Engineer: The target is a DUF1320 domain-containing protein from Planctomycetota, possibly just one domain of it: MSYATHADLEGRLGTAAYVQLTDDVGSGVADVDKASVALREAEGEVNSFLGRRYAVPVDAGGQEALAALLRAVTLDIAEYRLHARRLLVPDAVTRKREAALAWLRRVASGEAVLPAVRELPRNAAEGIGAGIIGPERIMSREELEGL

The starting design is a 94-residue minibinder: SPNYLEIPLDLTEAELKQLVKYLSELGNTVIAQAALALEQAVKELEKKGELGDEPTKMTILMKKKFFTKEQLEEIEETVKEAVEIVKEIVKAEQ

Modelled complex:
């Protein structure tokens, strides 16, 4: 199971950029092996953060919004990795990677929680003793103060 | 709240589900975080039987310290535009 596919990556980049960023030899067609490496490396990086708190790869379990977030994060990192193989990474691509990493760091620290995904057991010295509600969770009417 | 961007919603079950789908499919990790929180809230209210044809009030909260000013502005504008779009989608499906 992967967070994003080759089709997702081509859809994100558009076909012209997908060819240009993978075709190191100038063949005129996309080099799927280069795309596959970028995706596997992106997924590995995503899992290096998620694995602090969860079994990886994470199974979204029918949560479409969680699957979409994991896909978007993975694609942002893969896009960055493809550009980094060239001389210049566009500012927008760098900003997308930074936003993706910010969320991943919050998951790793416990400041963001993956809903309905079982957390790994924690070391006693490093455990969080109480739940924390982060920005990724919408409080219900019953949870909001002053309603 | 001074610590949160607050985006009030007053939407039916159909509109809320469509909003989750619409925001999730934008391919934007900042917006997708709001969509994930909304999805969880919608599933919880659905289990309680508190969603239906009548609009339900709720508020999206985005903690300001986790986002830049530009990201917060993008979230607010995108969600407000999305609400109007999803109302038209649901209306057209009826």
């Amino acid at each position: 199971m992967s967070y994003a596919t080759h089709a997702d990556l081509e859809g994100r980049l558009g076909t012209a950029a997908y060819v240009q960023l993978t075709d190191d030899v100038g063949s005129g067609v996309a080099d799927v092996d280069k795309a596959s490496v970028a995706l596997r490396e992106a997924e590995g990086e995503v899992n290096s953060f998620l694995g602090r708190r969860y079994a990886v790869p994470v199974d979204a379990g029918g949560q479409e919004a969680l699957a979409a977030l994991l896909r978007a994060v993975t694609l942002d990192i893969a896009e960055y990795r493809l550009h980094a193989r060239r001389l210049l990474v566009p500012d927008a691509v760098t900003r997308k990677r930074e936003a993706a990493l910010a969320w991943l760091r919050r998951v790793a620290s416990g400041e963001a929680v993956l809903p309905a995904v079982r957390e790994l057991p924690r070391n006693a010295a490093e455990g969080i003793g109480a739940g924390i509600i982060g920005p990724e969770r919408i409080m219900s009417r019953e949870e909001l103060e002053g309603l | 709240s001074p610590n949160y961007l607050e985006i009030p919603l007053d939407l039916t079950e159909a509109e809320l589900k469509q909003l989750v789908k619409y925001l999730s499919e934008l391919g934007n990790t900042v917006i997708a975080q709001a969509a994930l929180a909304l999805e969880q809230a919608v599933k919880e209210l659905e289990k309680k039987g508190e969603l239906g044809d009548e609009p339900t009030k709720m508020t999206i909260l985005m903690k300001k310290k986790f986002f830049t000013k530009e990201q917060l502005e993008e979230i607010e504008e995108t969600v407000k535009e999305a609400v109007e779009i999803v109302k038209e989608i649901v209306k057209a499906e009826q």

What is the site like?

Analyst: It is mostly helical. The target's A65, L66, L69, V73, W103 and P115 offer nonpolar surface, accompanied by polar R12, Q63, E64, D76, R106 and E111. The binder meets it with its second helix and loops. All structures and outcomes here are model predictions, so experiments might disagree.

Engineer: The starting design is our reference. What does F to W at position 67 do?

Analyst: By the model, it is far less likely to bind. Either ring in this binder loop only grazes the target's R106. The pose shifts, but the contacts don't explain the loss.

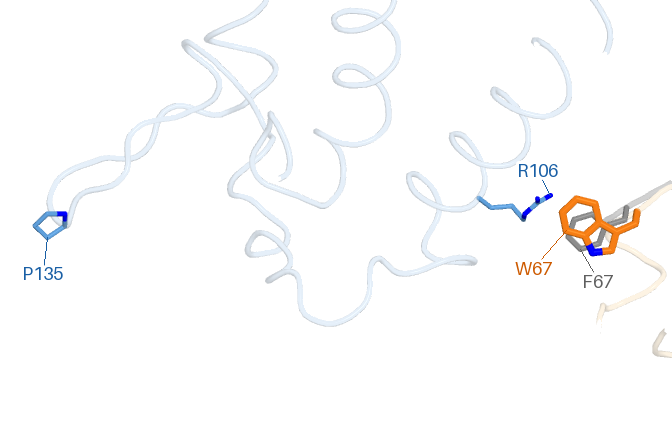
F to W at position 67 near target R106 and P135, with the old side chain gray, the new one orange and target residues blue. Here and below, any dashes link polar atoms that lie close in one sampled model; the text goes by what most predictions agree on, which may be fewer bonds.

Engineer: And A to L at position 32, with L to R at 38?

Analyst: Binding is predicted to be far less likely. On the binder's second helix, A32 rests against target L69, and leucine reaches A68 too. Position 38 has no lasting contact either way. The shifted pose brings binder E25 near target E64, so repulsion may contribute.

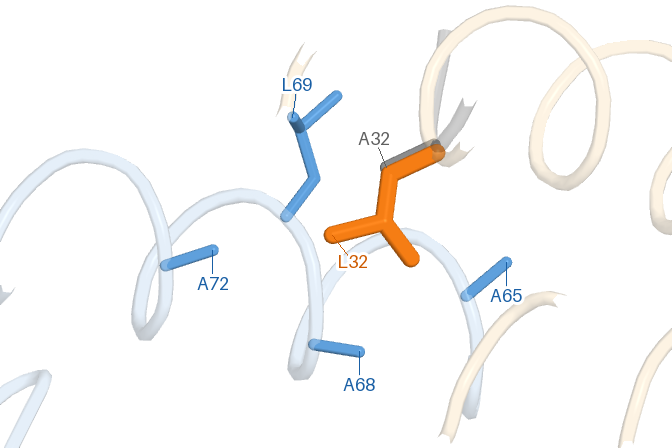
A to L at position 32, with target A65, A68, L69 and A72.

Engineer: What about L to I at position 36?

Analyst: The model makes that far less likely to bind. Both residues touch target A65, L66, L69 and P115, but the binder moves, and its T29 replaces its Q33 against L69. Isoleucine branches closer to the backbone, which probably fits this patch less well.

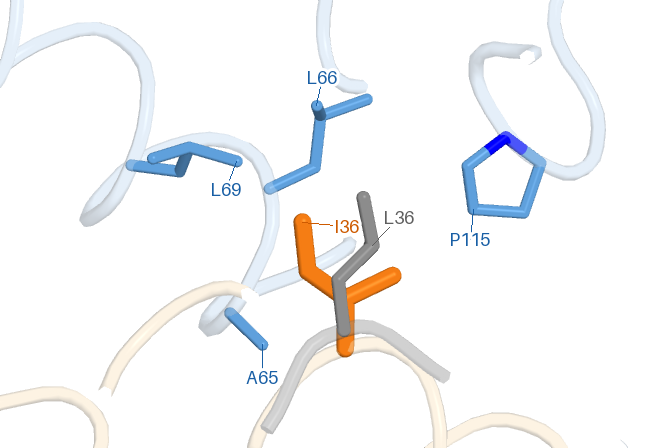
L to I at position 36, with target A65, L66, L69 and P115.

Engineer: L to F at position 38, plus F to L at 66?

Analyst: Less likely to bind, by the model. Position 38 still has no steady partner. Binder L66 keeps phenylalanine's backbone hydrogen bond to target R106 and its packing against R106 and E111. The pose changes, with no clear culprit.

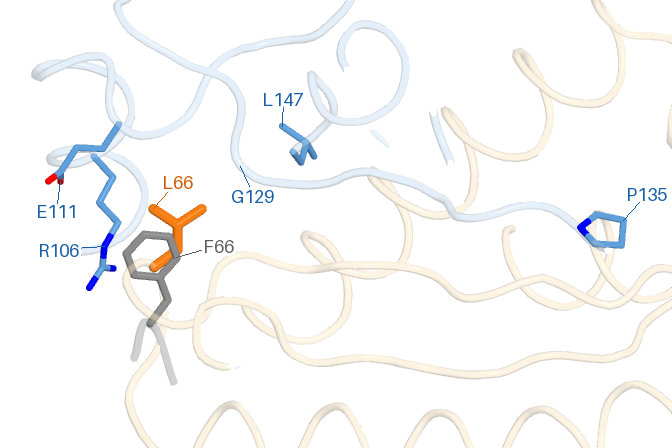
F to L at position 66, with target R106, E111, G129, P135 and L147.

Engineer: A to E at position 35, with F to R at 66?

Analyst: The predicted chance of binding drops sharply. Binder A35 brushes target A65 in the reference, while F66 lies against target R106. The variant has no reliable placement. Arginine beside R106 could be repelled, but the glutamate may also matter.

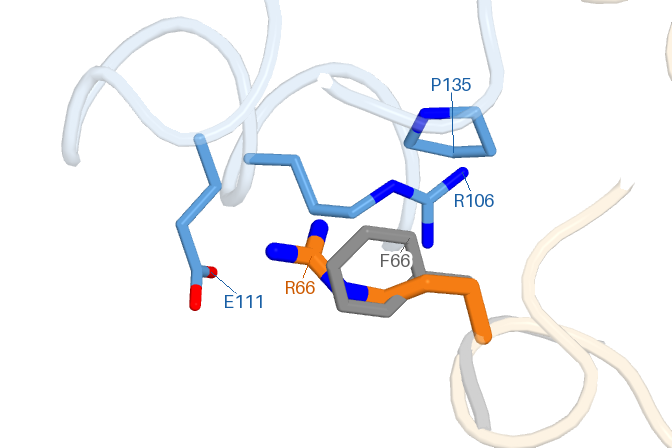
F to R at position 66, laid onto the earlier design's pose, with target R106, E111 and P135.

Engineer: How about E to R at position 44 and F to E at 67?

Analyst: That design is much less likely to bind, the model says, and its position is uncertain. Binder E44 has no regular target contact and F67 hardly meets target R106, so the contacts offer little explanation.

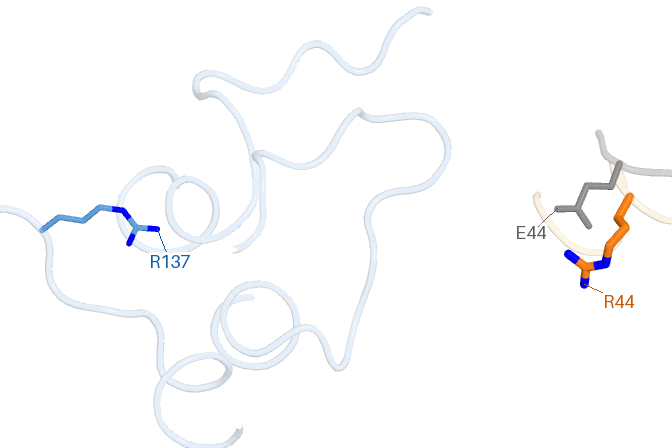
E to R at position 44, with target R137.

Engineer: Q to D at position 33, together with T to S at 59?

Analyst: Modelled binding becomes far less likely, with no dependable pose. Binder Q33 lies against target L69 and W103 and hydrogen-bonds to R106, a span the shorter aspartate may not cover. T59, on a binder strand, has no steady contact, though its mutation could contribute.

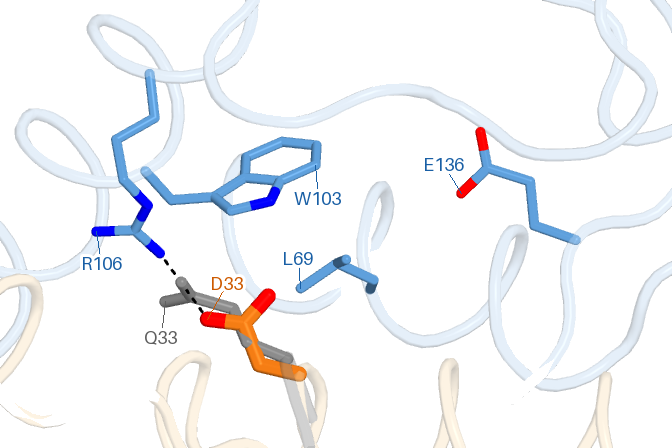
Q to D at position 33, with target L69, W103, R106 and E136.

Engineer: And Q to E at position 40 alone?

Analyst: Far less likely to bind, according to the model. Binder Q40 touches target P115 and R137, whereas the variant cannot be placed with confidence. Glutamate is similar in size, so I suspect the cost is a charge against nonpolar proline, despite the nearby arginine.

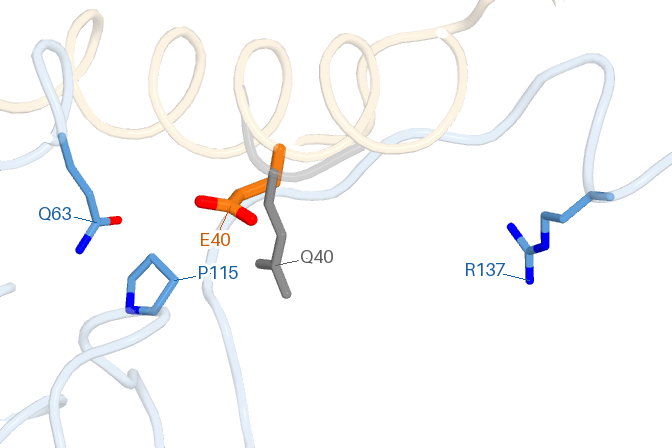
Q to E at position 40, with target Q63, P115 and R137.

Engineer: N to D at position 3, with M to I at 58?

Analyst: The model rates it more likely to bind, so it becomes the reference. Neither position holds a target contact before or after, though the pose shifts. Isoleucine generally suits strands like the one at 58, but the contacts cannot explain the gain or assign credit.

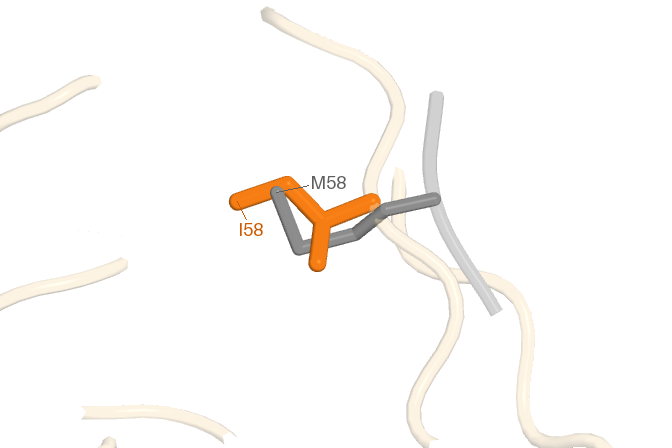
M to I at position 58, with no target residue close enough to draw.

Engineer: E to Q at position 39, and F to Y at 66?

Analyst: Predicted binding is more likely, and both mutations carry forward. Binder E39 packs against target Q63 and A65 and hydrogen-bonds to the backbone of E64 and A65. Glutamine keeps the A65 contacts, loses the E64 bond and forms one with Q63. Removing negative charge near E64 may help. Binder Y66 retains the packing on target R106 and E111 without the backbone bond. Either mutation could be responsible.

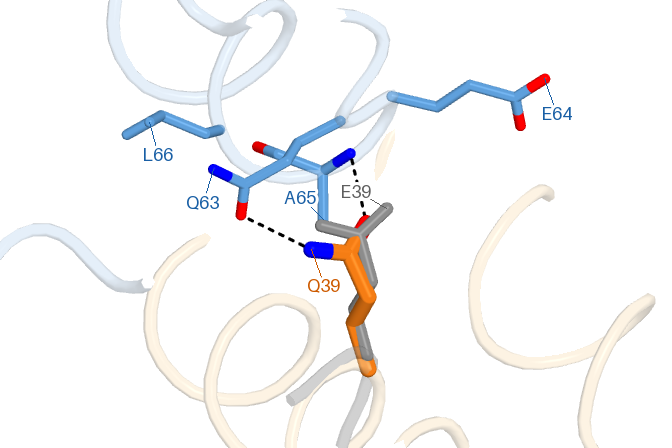
E to Q at position 39, with target Q63, E64, A65 and L66.

Engineer: T to P at position 29, with L to Y at 36?

Analyst: By the model, binding is much less likely, and no convincing pose emerges. In the reference, binder T29 touches target V73 and hydrogen-bonds to D76, while L36 sits against A65, L66 and P115. Proline lacks the hydroxyl, and tyrosine may crowd the patch.

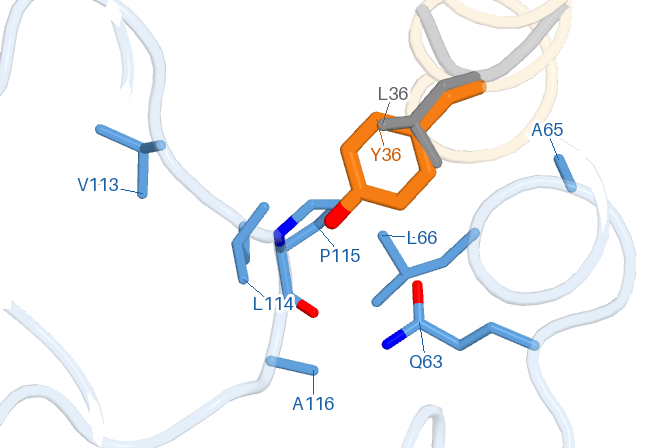
L to Y at position 36, laid onto the earlier design's pose, with target Q63, A65, L66 and V113 through A116.

Engineer: What does Y to H at position 66 do?

Analyst: It is about as likely to bind, by the model, so the reference stays. In a shifted pose, histidine still leans on target R106 and regains the backbone bond, but leaves E111. Those changes may cancel.

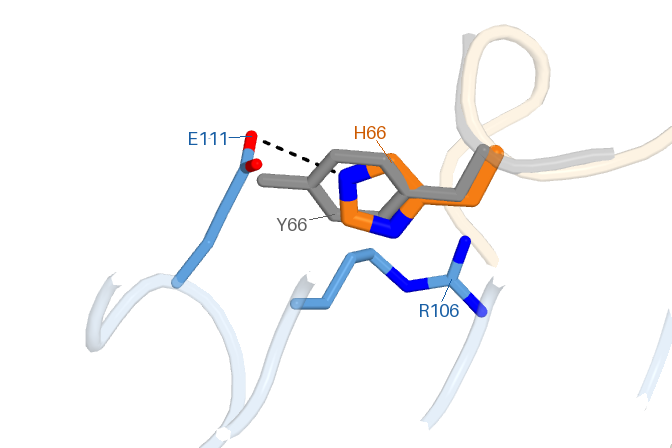
Y to H at position 66, with target R106 and E111.

Engineer: A to L at position 32, combined with Q to D at 33?

Analyst: The model finds this less likely to bind. Binder L32 adds target A68 to L69. D33 forms a salt bridge with target R106 but gives up glutamine's packing on L69 and W103. The binder shifts, bringing its K21 and S24 against target E64. Lost packing may outweigh the charge pair, though neither mutation is isolated.

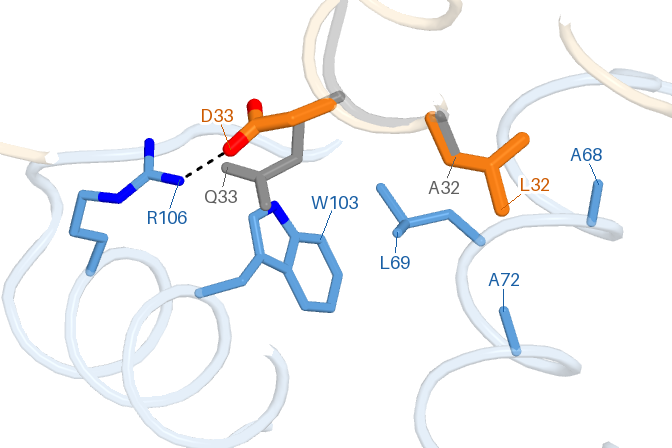
Q to D at position 33 and A to L at 32, the old binder laid onto the new pose, with target A68, L69, A72, W103 and R106.

Engineer: T to R at position 29, plus Y to S at 66?

Analyst: Its computed chance of binding falls steeply, and the pose is unresolved. Arginine may be too long for binder T29's place against target V73 and D76, while serine removes the ring resting on target R106 and E111.

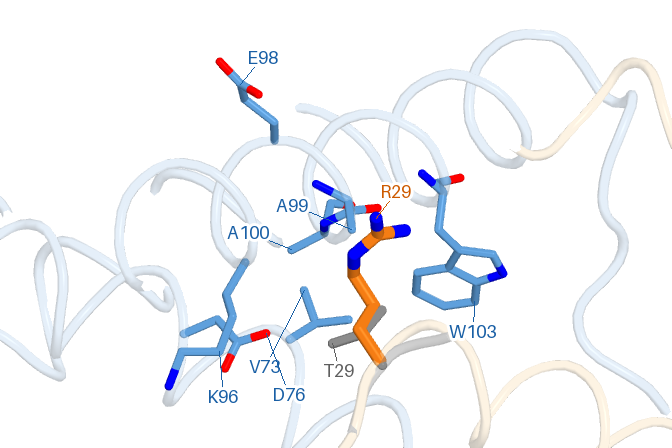
T to R at position 29, laid onto the earlier design's pose, with target V73, D76, K96, E98, A99, A100 and W103.

Engineer: G to D at position 27?

Analyst: More likely to bind, by the model, making it the new reference. In this binder loop, glycine offers target R12 only a backbone hydrogen bond. Aspartate packs against R12 and forms a salt bridge, plausibly driving the gain. As the pose adjusts, binder T29 bonds to the target's V73 backbone, and binder Q39 packs on Q63 and bonds to the E64 backbone.

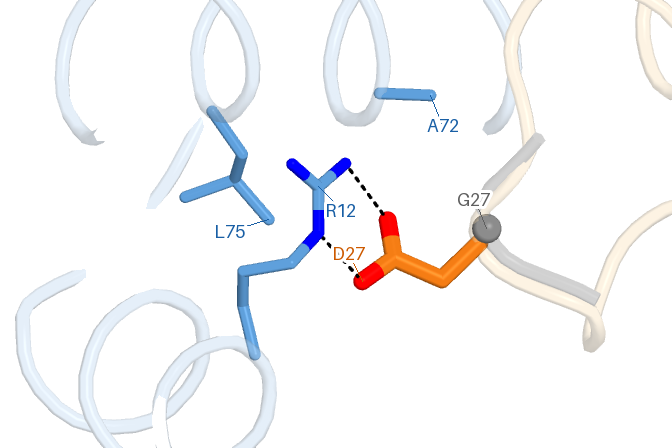
G to D at position 27, with target R12, A72 and L75.

Engineer: Q to K at position 39, with L to Q at 61?

Analyst: The prediction is far less likely binding, without a trustworthy pose. Binder Q39 bonds to target Q63 and the E64 and A65 backbone, and lysine cannot accept hydrogen bonds as an amide can. Binder L61 only skims target G146, but a polar replacement could disturb its strand.

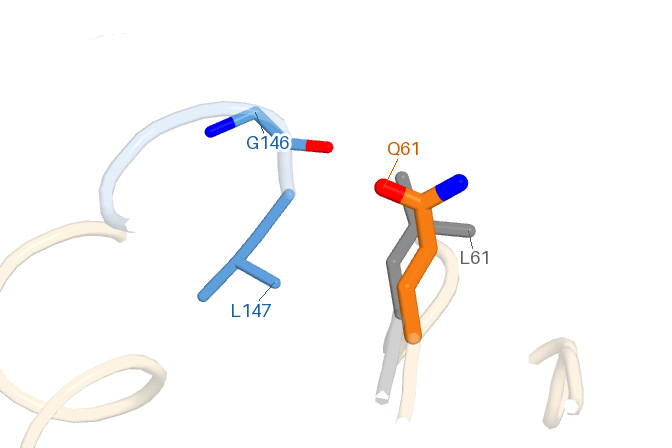
L to Q at position 61, laid onto the earlier design's pose, with target G146 and L147.

Engineer: And L to I at position 36 on this reference?

Analyst: The model calls it less likely to bind. Isoleucine adds target L69 to A65, L66 and P115, but the binder moves. Its T29 loses the V73 backbone bond, and its Q39 loses the Q63 packing and E64 bond. Side-chain shape here seems to govern how the whole helix sits.

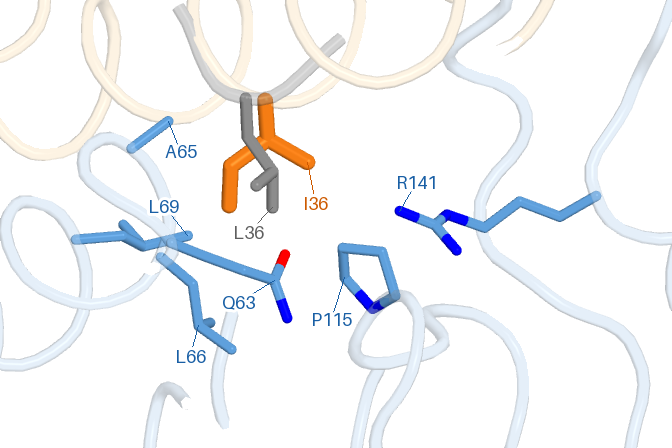
L to I at position 36, with target Q63, A65, L66, L69, P115 and R141.

Engineer: A to I at position 41, with F to W at 67?

Analyst: Binding is less likely, as modelled. Binder position 41 has no stable contact before or after, and 67 still just brushes target R106. The pose shifts, costing binder Q39 its packing on target Q63 and its E64 bond. Added bulk may act indirectly.

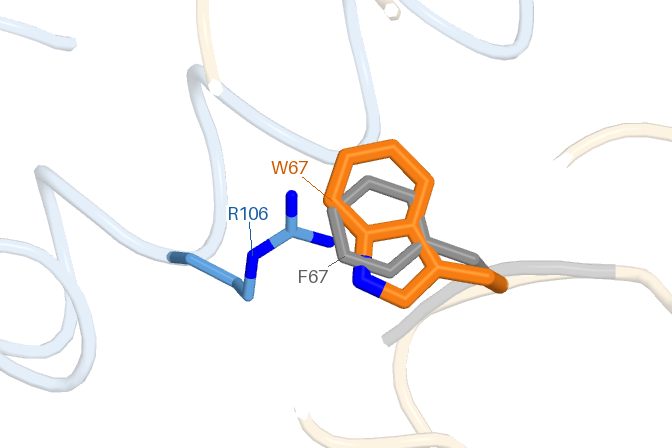
F to W at position 67, with target R106.

Engineer: Which design is best overall?

Analyst: The one carrying D3, D27, Q39, I58 and Y66. By the model, it is far more likely to bind than the start, with a confidently predicted interface: SPDYLEIPLDLTEAELKQLVKYLSELDNTVIAQAALALQQAVKELEKKGELGDEPTKITILMKKKYFTKEQLEEIEETVKEAVEIVKEIVKAEQ

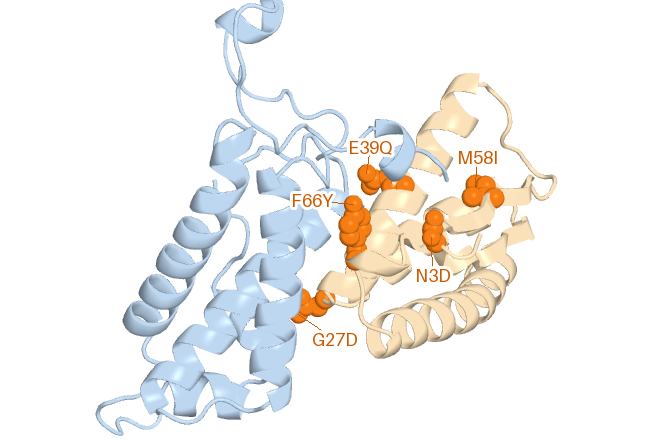
The final complex, target pale blue and binder pale orange, with side chains that differ from the start as orange spheres.

Engineer: So what does this target want from a binder?

Analyst: The predictions favor a closely fitted helix, with leucine at binder position 36 against target A65, L66 and P115, and neutral glutamine at 40 against P115. Aspartate at 27 pairs with target R12. In the binder's loop, tyrosine or histidine at 66 suits target R106.

Evidence from paired mutations is less certain, but favors binder T29 against target V73 and D76, a small A32 against L69, Q33 spanning L69, W103 and R106, and Q39 bonding around Q63 to A65.

The predictions argue against isoleucine at 36, glutamate at 40 and tryptophan at 67. Treat extra bulk at 29, 32 or 36 cautiously, along with charges that displace the interface glutamines, since added contacts can come at the expense of the overall fit.